Designing a minibinder against epoxyqueuosine reductase QueH

The starting design was a helical minibinder of 63 residues, modelled with its second helix lying against the target, the bacterial epoxyqueuosine reductase QueH.

Starting design: QDIFEKAFAGVDKAQFKAYIEALKDDFKEETGGELTNEALLKFAESRPGQPSEEFLEAARKLQ

Target: MARKRSETVSKKILTHVCCGPCATYFTKRLREKNFEIVGYYFNPNIYPREEYYQRLLTARTFFQNEQLMLVEGKYDPAIYTKALKGETLFGKRCRECYRLRLQQTALKAVELGIFSFTTTLLISPYQNQIALREIGRRLARKYHLLFYEEDFVKGYKESRKMAREQGMYLQKYCGCGYSQEESAKIRSCSGNL

Co-folded model of the target and the binder:
């Protein structure tokens, strides 16, 4: 394939990966748009450590099967706790979590010489899409990057179907200890299964 | 349904529809329980993200 067709060079995108199931439709859609996808797994919010590695293994396996590169960030829960600065309320803590994960994704993109970034969080109808887009756009301006956004939420149902067909772990809470506690109140069990 | 529409006043209609469809589908798959406004609201409170605390408080008052 001739290298001088600049499509490949101009379309590299660093994709923050929150989980394997979210990445299924998301990467399919990015490929349809001719992006060269590099995944970035950075989720210090996930607790406990066992849940983190279960989700990481799922994402890693999916990226390997798709022959896509996945850059793995360090697991350091203290980074998440520090970023919250004591804020634990639902919604407010989620906005700080978006800032943390998207900021680190933007910084990683700069480090890798990748000029576009996005996040699989954009597929979830449960995530604050306005906040995600505001934060992503602000970080793009700050770091001189492009934040790629489209209506990925319409693919949520397909992403769940693809994840089930591949036997992926389907998570019961967003991953942090605060959401784990909230989820357990509904199901009468903890997310430590 | 009406309580969610009132609580989502001023929110993008497409995002609200996608949220509600996903919430109902996930509720059925994860709980198997009877779909009532109360059960669905409680399920929504346990889900990460989207509804602001202002939205959840308004929805609780409309029950």
């Amino acid at each position: 394939m001739a290298r001088k067709r600049s499509e490949t060079v101009s379309k590299k995108i660093l994709t923050h990966v929150c989980c394997g199931p979210c990445a299924t439709y998301f990467t399919k859609r990015l490929r349809e748009k001719n992006f060269e996808i590099v995944g970035y797994y950075f989720n210090p919010n996930i607790y406990p450590r066992e849940e983190y590695y279960q989700r990481l293994l799922t994402a890693r396996t999916f990226f390997q099967n798709e022959q896509l590169m996945l850059v793995e960030g360090k697991y350091d829960p203290a980074i998440y706790t520090k970023a919250l600065k004591g804020e634990t309320l639902f919604g407010k803590r989620c906005r700080e979590c978006y800032r943390l994960r998207l900021q680190q994704t933007a910084l990683k993109a700069v480090e890798l010489g990748i000029f576009s970034f996005t996040t699989t969080l954009l597929i979830s109808p449960y995530q604050n899409q306005i906040a995600l887009r505001e934060i992503g756009r602000r970080l793009a301006r700050k770091y001189h990057l492009l934040f790629y956004e489209e209506d990925f939420v319409k693919g949520y149902k397909e992403s769940r179907k693809m994840a089930r067909e591949q036997g992926m772990y389907l998570q019961k809470y967003c991953g942090c200890g605060y959401s784990q506690e909230e989820s357990a109140k509904i199901r009468s069990c903890s997310g430590n299964l | 349904q009406d309580i969610f529409e009132k609580a989502f006043a001023g929110v993008d209609k497409a995002q609200f529809k996608a949220y509600i469809e996903a919430l109902k589908d996930d509720f059925k798959e994860e709980t198997g329980g009877e779909l009532t406004n109360e059960a669905l609201l409680k399920f929504a409170e346990s889900r990460p993200g989207q509804p602001s605390e202002e939205f959840l408080e308004a929805a609780r008052k409309l029950q």

Residues named below with numbers up to 63 are the binder's, and those from 90 upward are the target's. Tyr126, on a target loop, sat at the centre, surrounded by Tyr19, Leu23, Asp26, Arg47 and Gln50. Beside it, Asp25, Asp26, Glu29 and Glu30 of helix 2 faced a basic target helix carrying Lys157, Arg160 and Arg164. All structures were predicted, and every outcome was computed from them rather than measured.

1. Tyr19Lys/Ala22Leu altered helix 2, where Tyr19 lay against Tyr126 and Ala22 fitted against Pro125 and Tyr156. The result was a predicted loss. No reliable pose emerged; losing the ring or crowding the alanine's niche could each have been responsible.

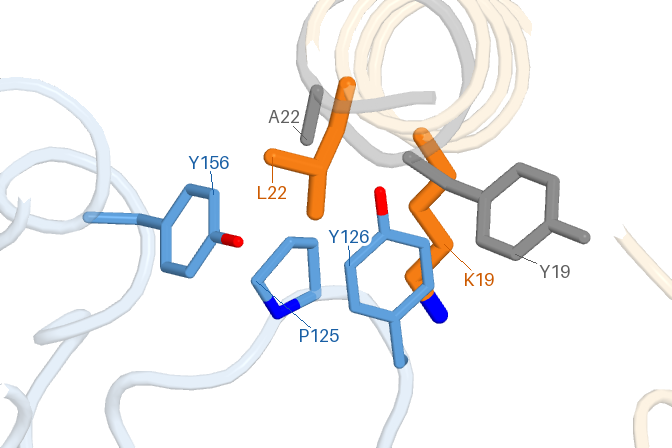
Tyr19Lys/Ala22Leu laid onto the earlier pose, with old side chains gray, new ones orange, and target Pro125, Tyr126 and Tyr156 blue. The close-ups each come from a single predicted structure, whose polar contacts are dashed; some don't hold up in repeat predictions, and the text doesn't count them.

2. Ala9Glu/Gln50Glu changed an alanine off the interface and the helix 4 glutamine that shared a backbone hydrogen bond with Tyr126. The prediction hardly moved, and neither edit was kept. Glu50 retained that bond, touched Gly91 and paired with Arg95, so a new salt bridge was apparently not enough.

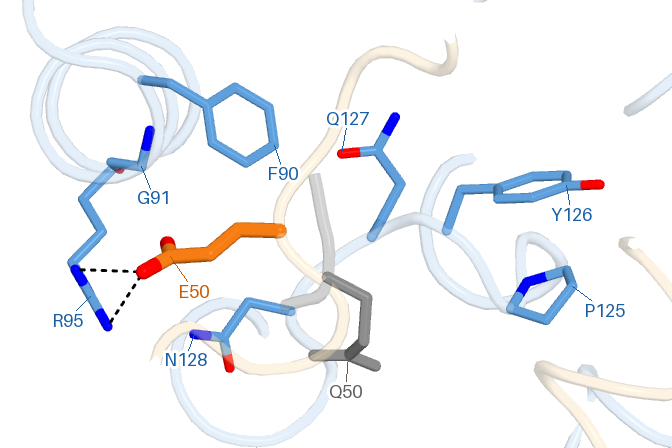
Gln50Glu among target Gly91, Arg95 and Tyr126.

3. Ala18Ile/Ser46Asn/Gln50Asp/Pro51Leu spanned three helices. Ala18 had grazed Pro125 and Val153, Ser46 had rested on Ile186, Gln50 had held Tyr126, and Pro51 had brushed Phe90. A predicted gain made this the working design. In a shifted pose, Asp50 paired with Arg95 and met Tyr98 and Asn128, while Leu51 lay along Tyr126 to Asn128 and took over the backbone bond. Ile18 and Asn46 made only glancing contacts. Leucine has the backbone NH that proline lacks, a plausible advantage, though no edit was isolated.

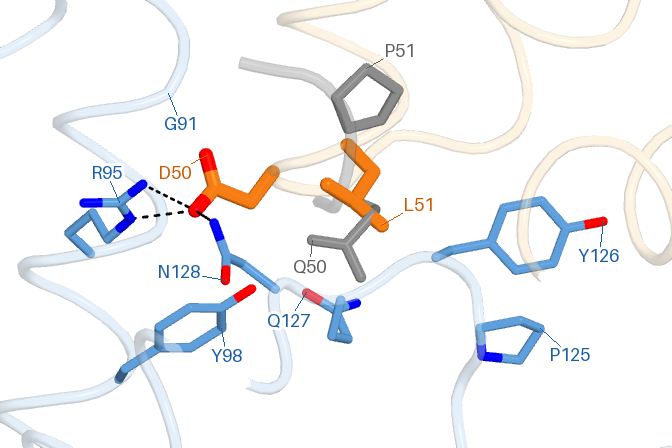
Gln50Asp/Pro51Leu with target Arg95, Tyr98 and Tyr126 to Asn128.

4. Gln15Tyr replaced a helix 2 amide that hydrogen-bonded to the Gln129 backbone and leaned on Gln129 and Ile130. This single edit caused a large predicted loss. Tyr15 bonded to the Pro125 backbone instead, the binder shifted, and Leu51 lost its bond to Tyr126. The ring probably could not fit where the slender glutamine had anchored the helix.

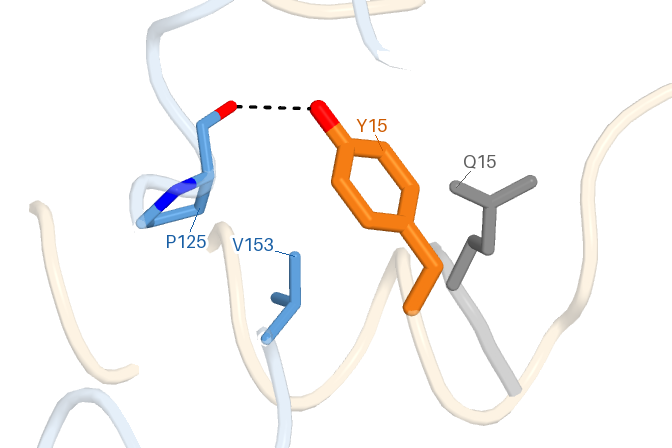
Gln15Tyr near target Pro125 and Val153, with the old binder laid onto the new pose.

5. Gln15Tyr/Tyr19Phe/Arg47Lys combined that edit with changes to two neighbours of Tyr126, of which the loop residue Arg47 also hydrogen-bonded to it. The predicted loss was again large, and the binder could not be placed reliably. Tyr15 could account for that alone, so the other edits remained hard to judge.

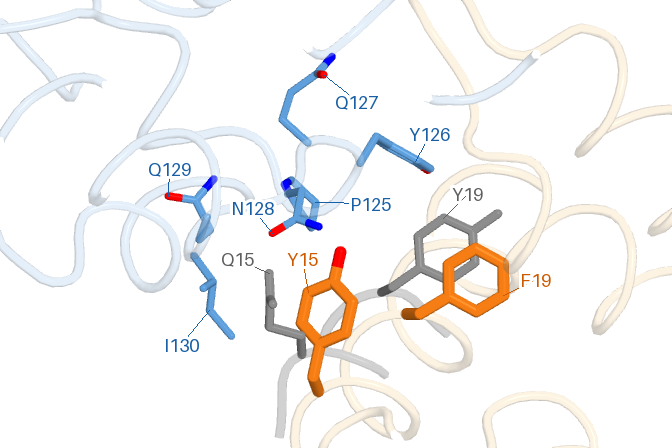
Gln15Tyr/Tyr19Phe laid onto the earlier pose beside target Pro125 to Ile130.

6. Asp12Phe/Asp26Glu changed a loop residue resting on Ile130 and the helix 2 aspartate that bonded to Tyr126, Tyr156 and Arg160. A large predicted loss followed, with no dependable pose. Glutamate's extra carbon may have misaligned that polar network despite preserving the charge, although Phe12 could also have contributed.

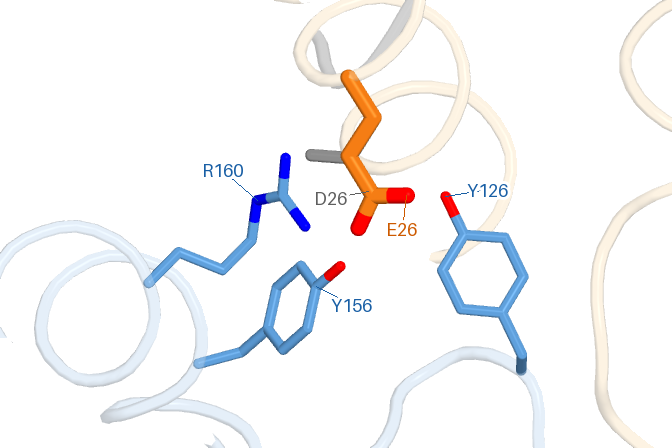
Asp26Glu laid onto the earlier pose with target Tyr126, Tyr156 and Arg160.

7. Tyr19Phe/Arg47Lys/Ser52Thr edited two residues pressed against Tyr126 and a helix 4 serine that skimmed it. Together they gave a predicted gain and were carried forward. Phe19 and Lys47 still flanked Tyr126, without arginine's hydrogen bond, while Thr52 stayed peripheral. Ile18 now met Pro125 and Ala22 engaged Tyr126, suggesting a snugger helix 2. This also pointed to Tyr15 as the trouble in trial 5.

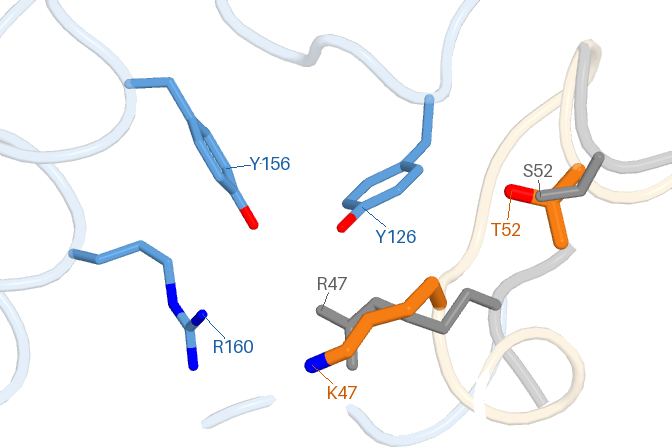
Arg47Lys/Ser52Thr near target Tyr126, Tyr156 and Arg160.

8. Glu29Leu/Asp50Leu/Glu53Asp altered three acids: Glu29 had paired with Arg164, Asp50 had hydrogen-bonded along Tyr126 to Asn128, and Glu53 had contacted Phe90 and Arg93. The variant suffered a large predicted loss and had no trustworthy pose. Leucine can replace neither a salt bridge nor a side-chain hydrogen bond, which likely mattered, but the effects were inseparable.

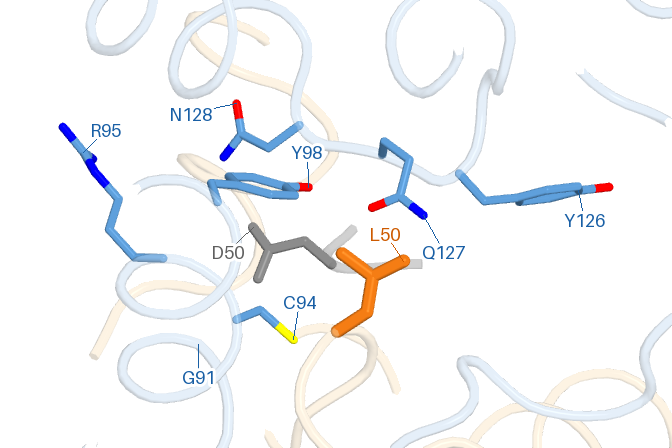
Asp50Leu laid onto the earlier pose among target Cys94, Arg95, Tyr98 and Asn128.

9. Glu54Gln neutralised a helix 4 residue at the fringe of Asn128. It brought a predicted gain and joined the working design. Gln54 only grazed Gly91 and Asn128, and helix 2 actually shed some contacts, so the interface offered no clear explanation.

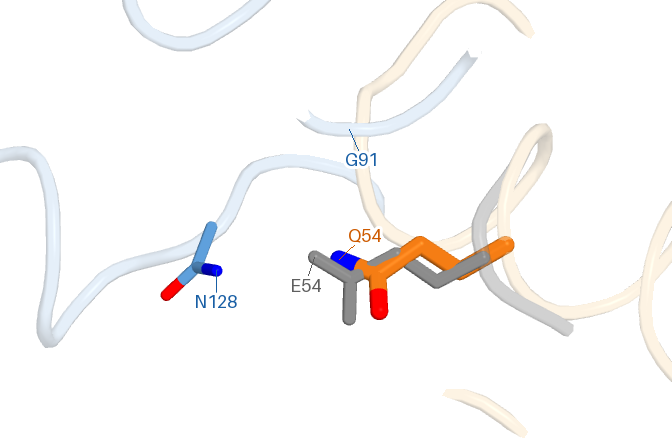
Glu54Gln beside target Gly91 and Asn128.

10. Asp12Ile/Gln63Ile replaced the aspartate against Ile130 and the terminal glutamine near Leu193. The pair registered a predicted loss. Neither isoleucine held a steady contact, so the edits probably gave up the Ile130 contact merely to expose hydrophobic surface.

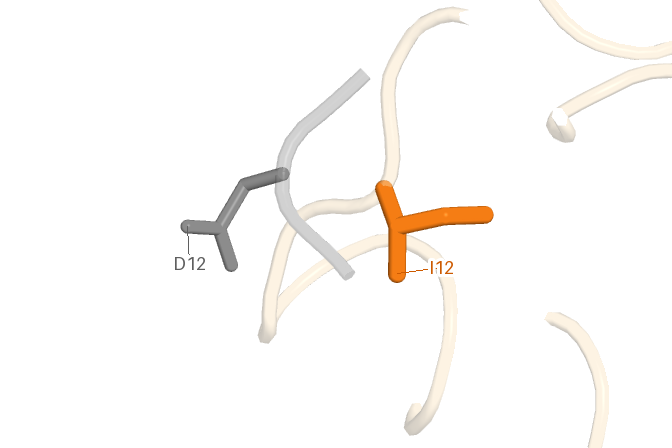
Asp12Ile, with the old binder laid onto the new pose and no target residue close enough to draw.

11. Gln15His/Thr52Ile/Glu53Tyr changed the glutamine now bonded to both Asn128 and Gln129, the threonine skimming Tyr126, and the glutamate contacting Phe90, Arg93 and Ser179. The outcome was a large predicted loss. Ile52 reached Tyr126 and Tyr53 added Cys174, but position 15's hydrogen bonds and the Arg93 salt bridge vanished. Extra packing apparently could not compensate.

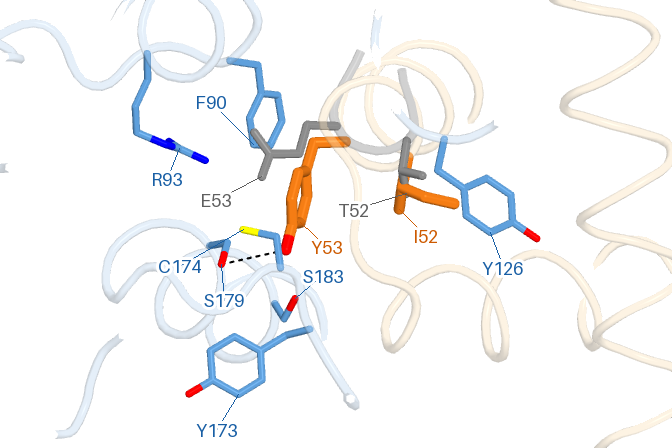
Thr52Ile/Glu53Tyr with target Phe90, Arg93, Tyr126, Cys174 and Ser179.

12. Gln15Phe/Glu30Ala/Glu53Phe swapped the same glutamine and glutamate, plus Glu30, which had paired with Arg160 and Arg164. This too ended in a large predicted loss. The pose moved, Ala30 lost touch, and the phenylalanines simply rested on Gln129 and Phe90. Stripping polar bonds from all three sites was the likely cost.

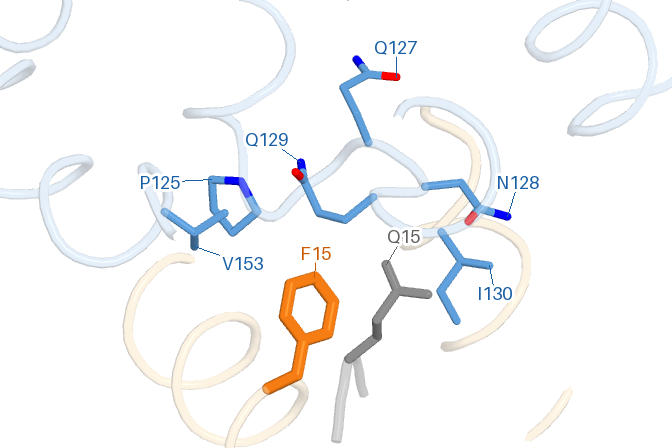
Gln15Phe near target Asn128, Gln129 and Ile130.

13. Phe19Gln/Ala22Ser/Glu53Asn/Glu57Arg changed two helix 2 residues covering Pro125 and Tyr126 and two helix 4 glutamates against Phe90. A large predicted loss ruled it out. Gln19 and Ser22 still met the loop, but Asn53 kept only Phe90, Arg57 had no lasting partner, and Gln15 lost its Asn128 bond. Poorer nonpolar cover and missing polar bonds may both have counted.

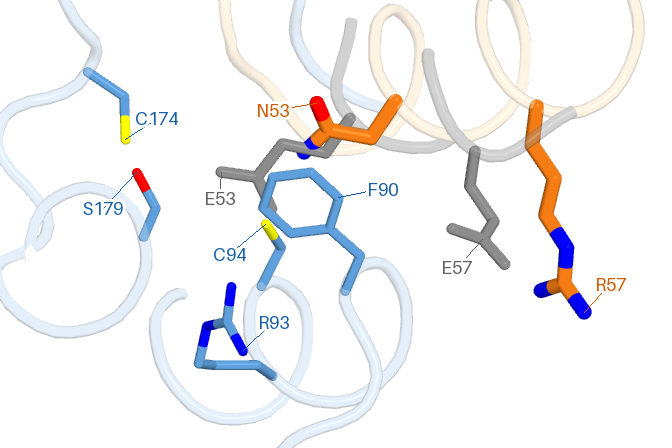
Glu53Asn/Glu57Arg with target Phe90, Arg93 and Ser179.

14. Gln63Lys put a charged side chain at the terminus, which had brushed Leu193. The prediction was essentially unchanged, and the working design stood. Lys63 found no steady partner, consistent with a position that contributed little.

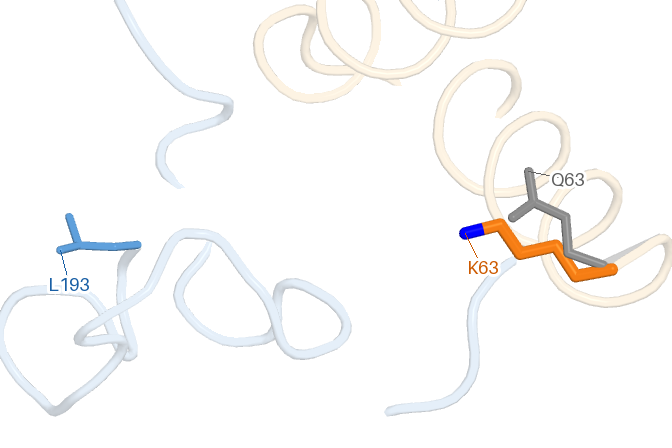
Gln63Lys near target Leu193.

15. Phe8Ala/Glu53Arg trimmed a helix 1 residue outside the interface and reversed the charge facing Phe90, Arg93 and Ser179. The pair yielded a predicted gain and was kept. Arg53 retained Phe90 and Ser179 and formed a salt bridge with Glu182, which perhaps outweighed repulsion from Arg93. An indirect effect of Ala8 could not be excluded.

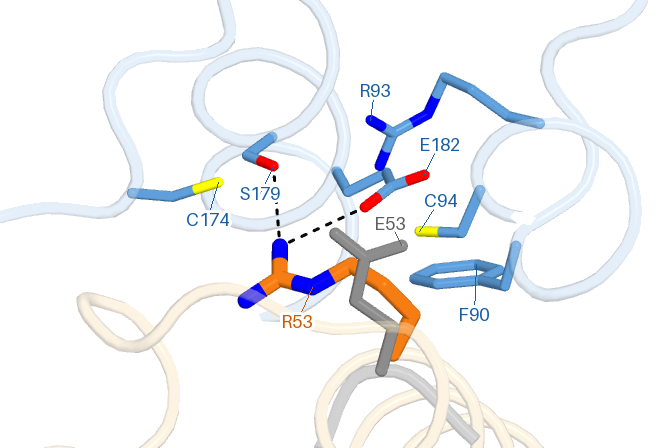
Glu53Arg among target Phe90, Arg93, Ser179 and Glu182.

16. Gln15Tyr/Gly33Lys/Arg53Glu changed the glutamine bonded to Asn128 and Gln129, a loop glycine clear of the target, and the arginine paired with Glu182. The predicted loss was large. Glu53 regained Arg93, Lys33 stayed free, and Tyr15 touched Gln129 and Ile130 without hydrogen bonds. Given trial 4, Tyr15 was the leading suspect.

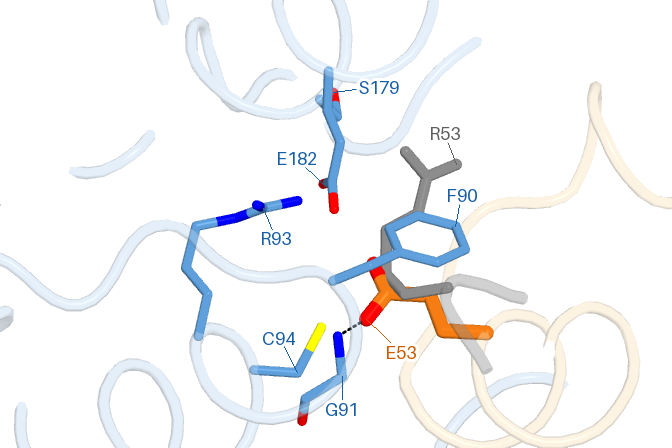
Arg53Glu with target Phe90, Arg93, Ser179 and Glu182.

The best design came from trial 15 and also carried the edits of trials 3, 7 and 9. It represented a large predicted gain over the start, with a confidently modelled interface.

Final design: QDIFEKAAAGVDKAQFKIFIEALKDDFKEETGGELTNEALLKFAENKPGDLTRQFLEAARKLQ

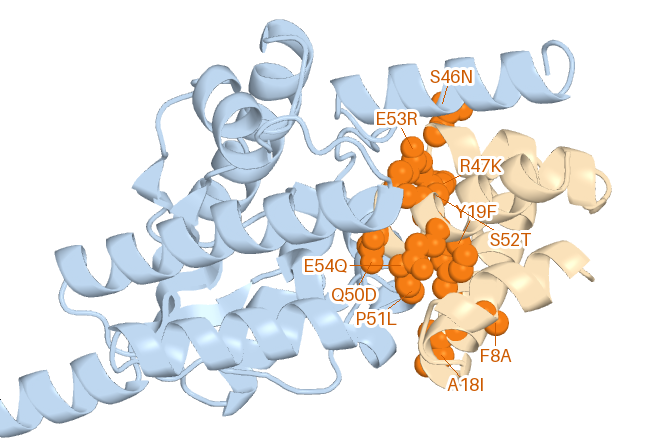
The final complex, with the target pale blue, the binder pale orange and side chains that differ from the start as orange spheres.

The predictions favor a binder that encloses the target's Pro125 and Tyr126 with nonpolar side chains, here Phe19, a small Ala22, Leu23 and Leu51, while positions 50 and 51 bond to the loop's backbone. Around that core they favor well-fitted polar groups: Gln15 for Asn128 and Gln129, Asp26 for Tyr126, Tyr156 and Arg160, and Asp50 for Arg95 and Asn128. Acids at 25, 29 and 30 complement the basic helix, Arg53 reaches Ser179 and Glu182, and glutamine is preferred over glutamate at 54.

The clearest thing to avoid is a ring at position 15, which accompanied a large predicted loss every time. On the weaker evidence of combined edits, the predictions also disfavor lengthening Asp26, putting lysine or glutamine at 19, enlarging Ala22, and trading interface acids for hydrophobic residues.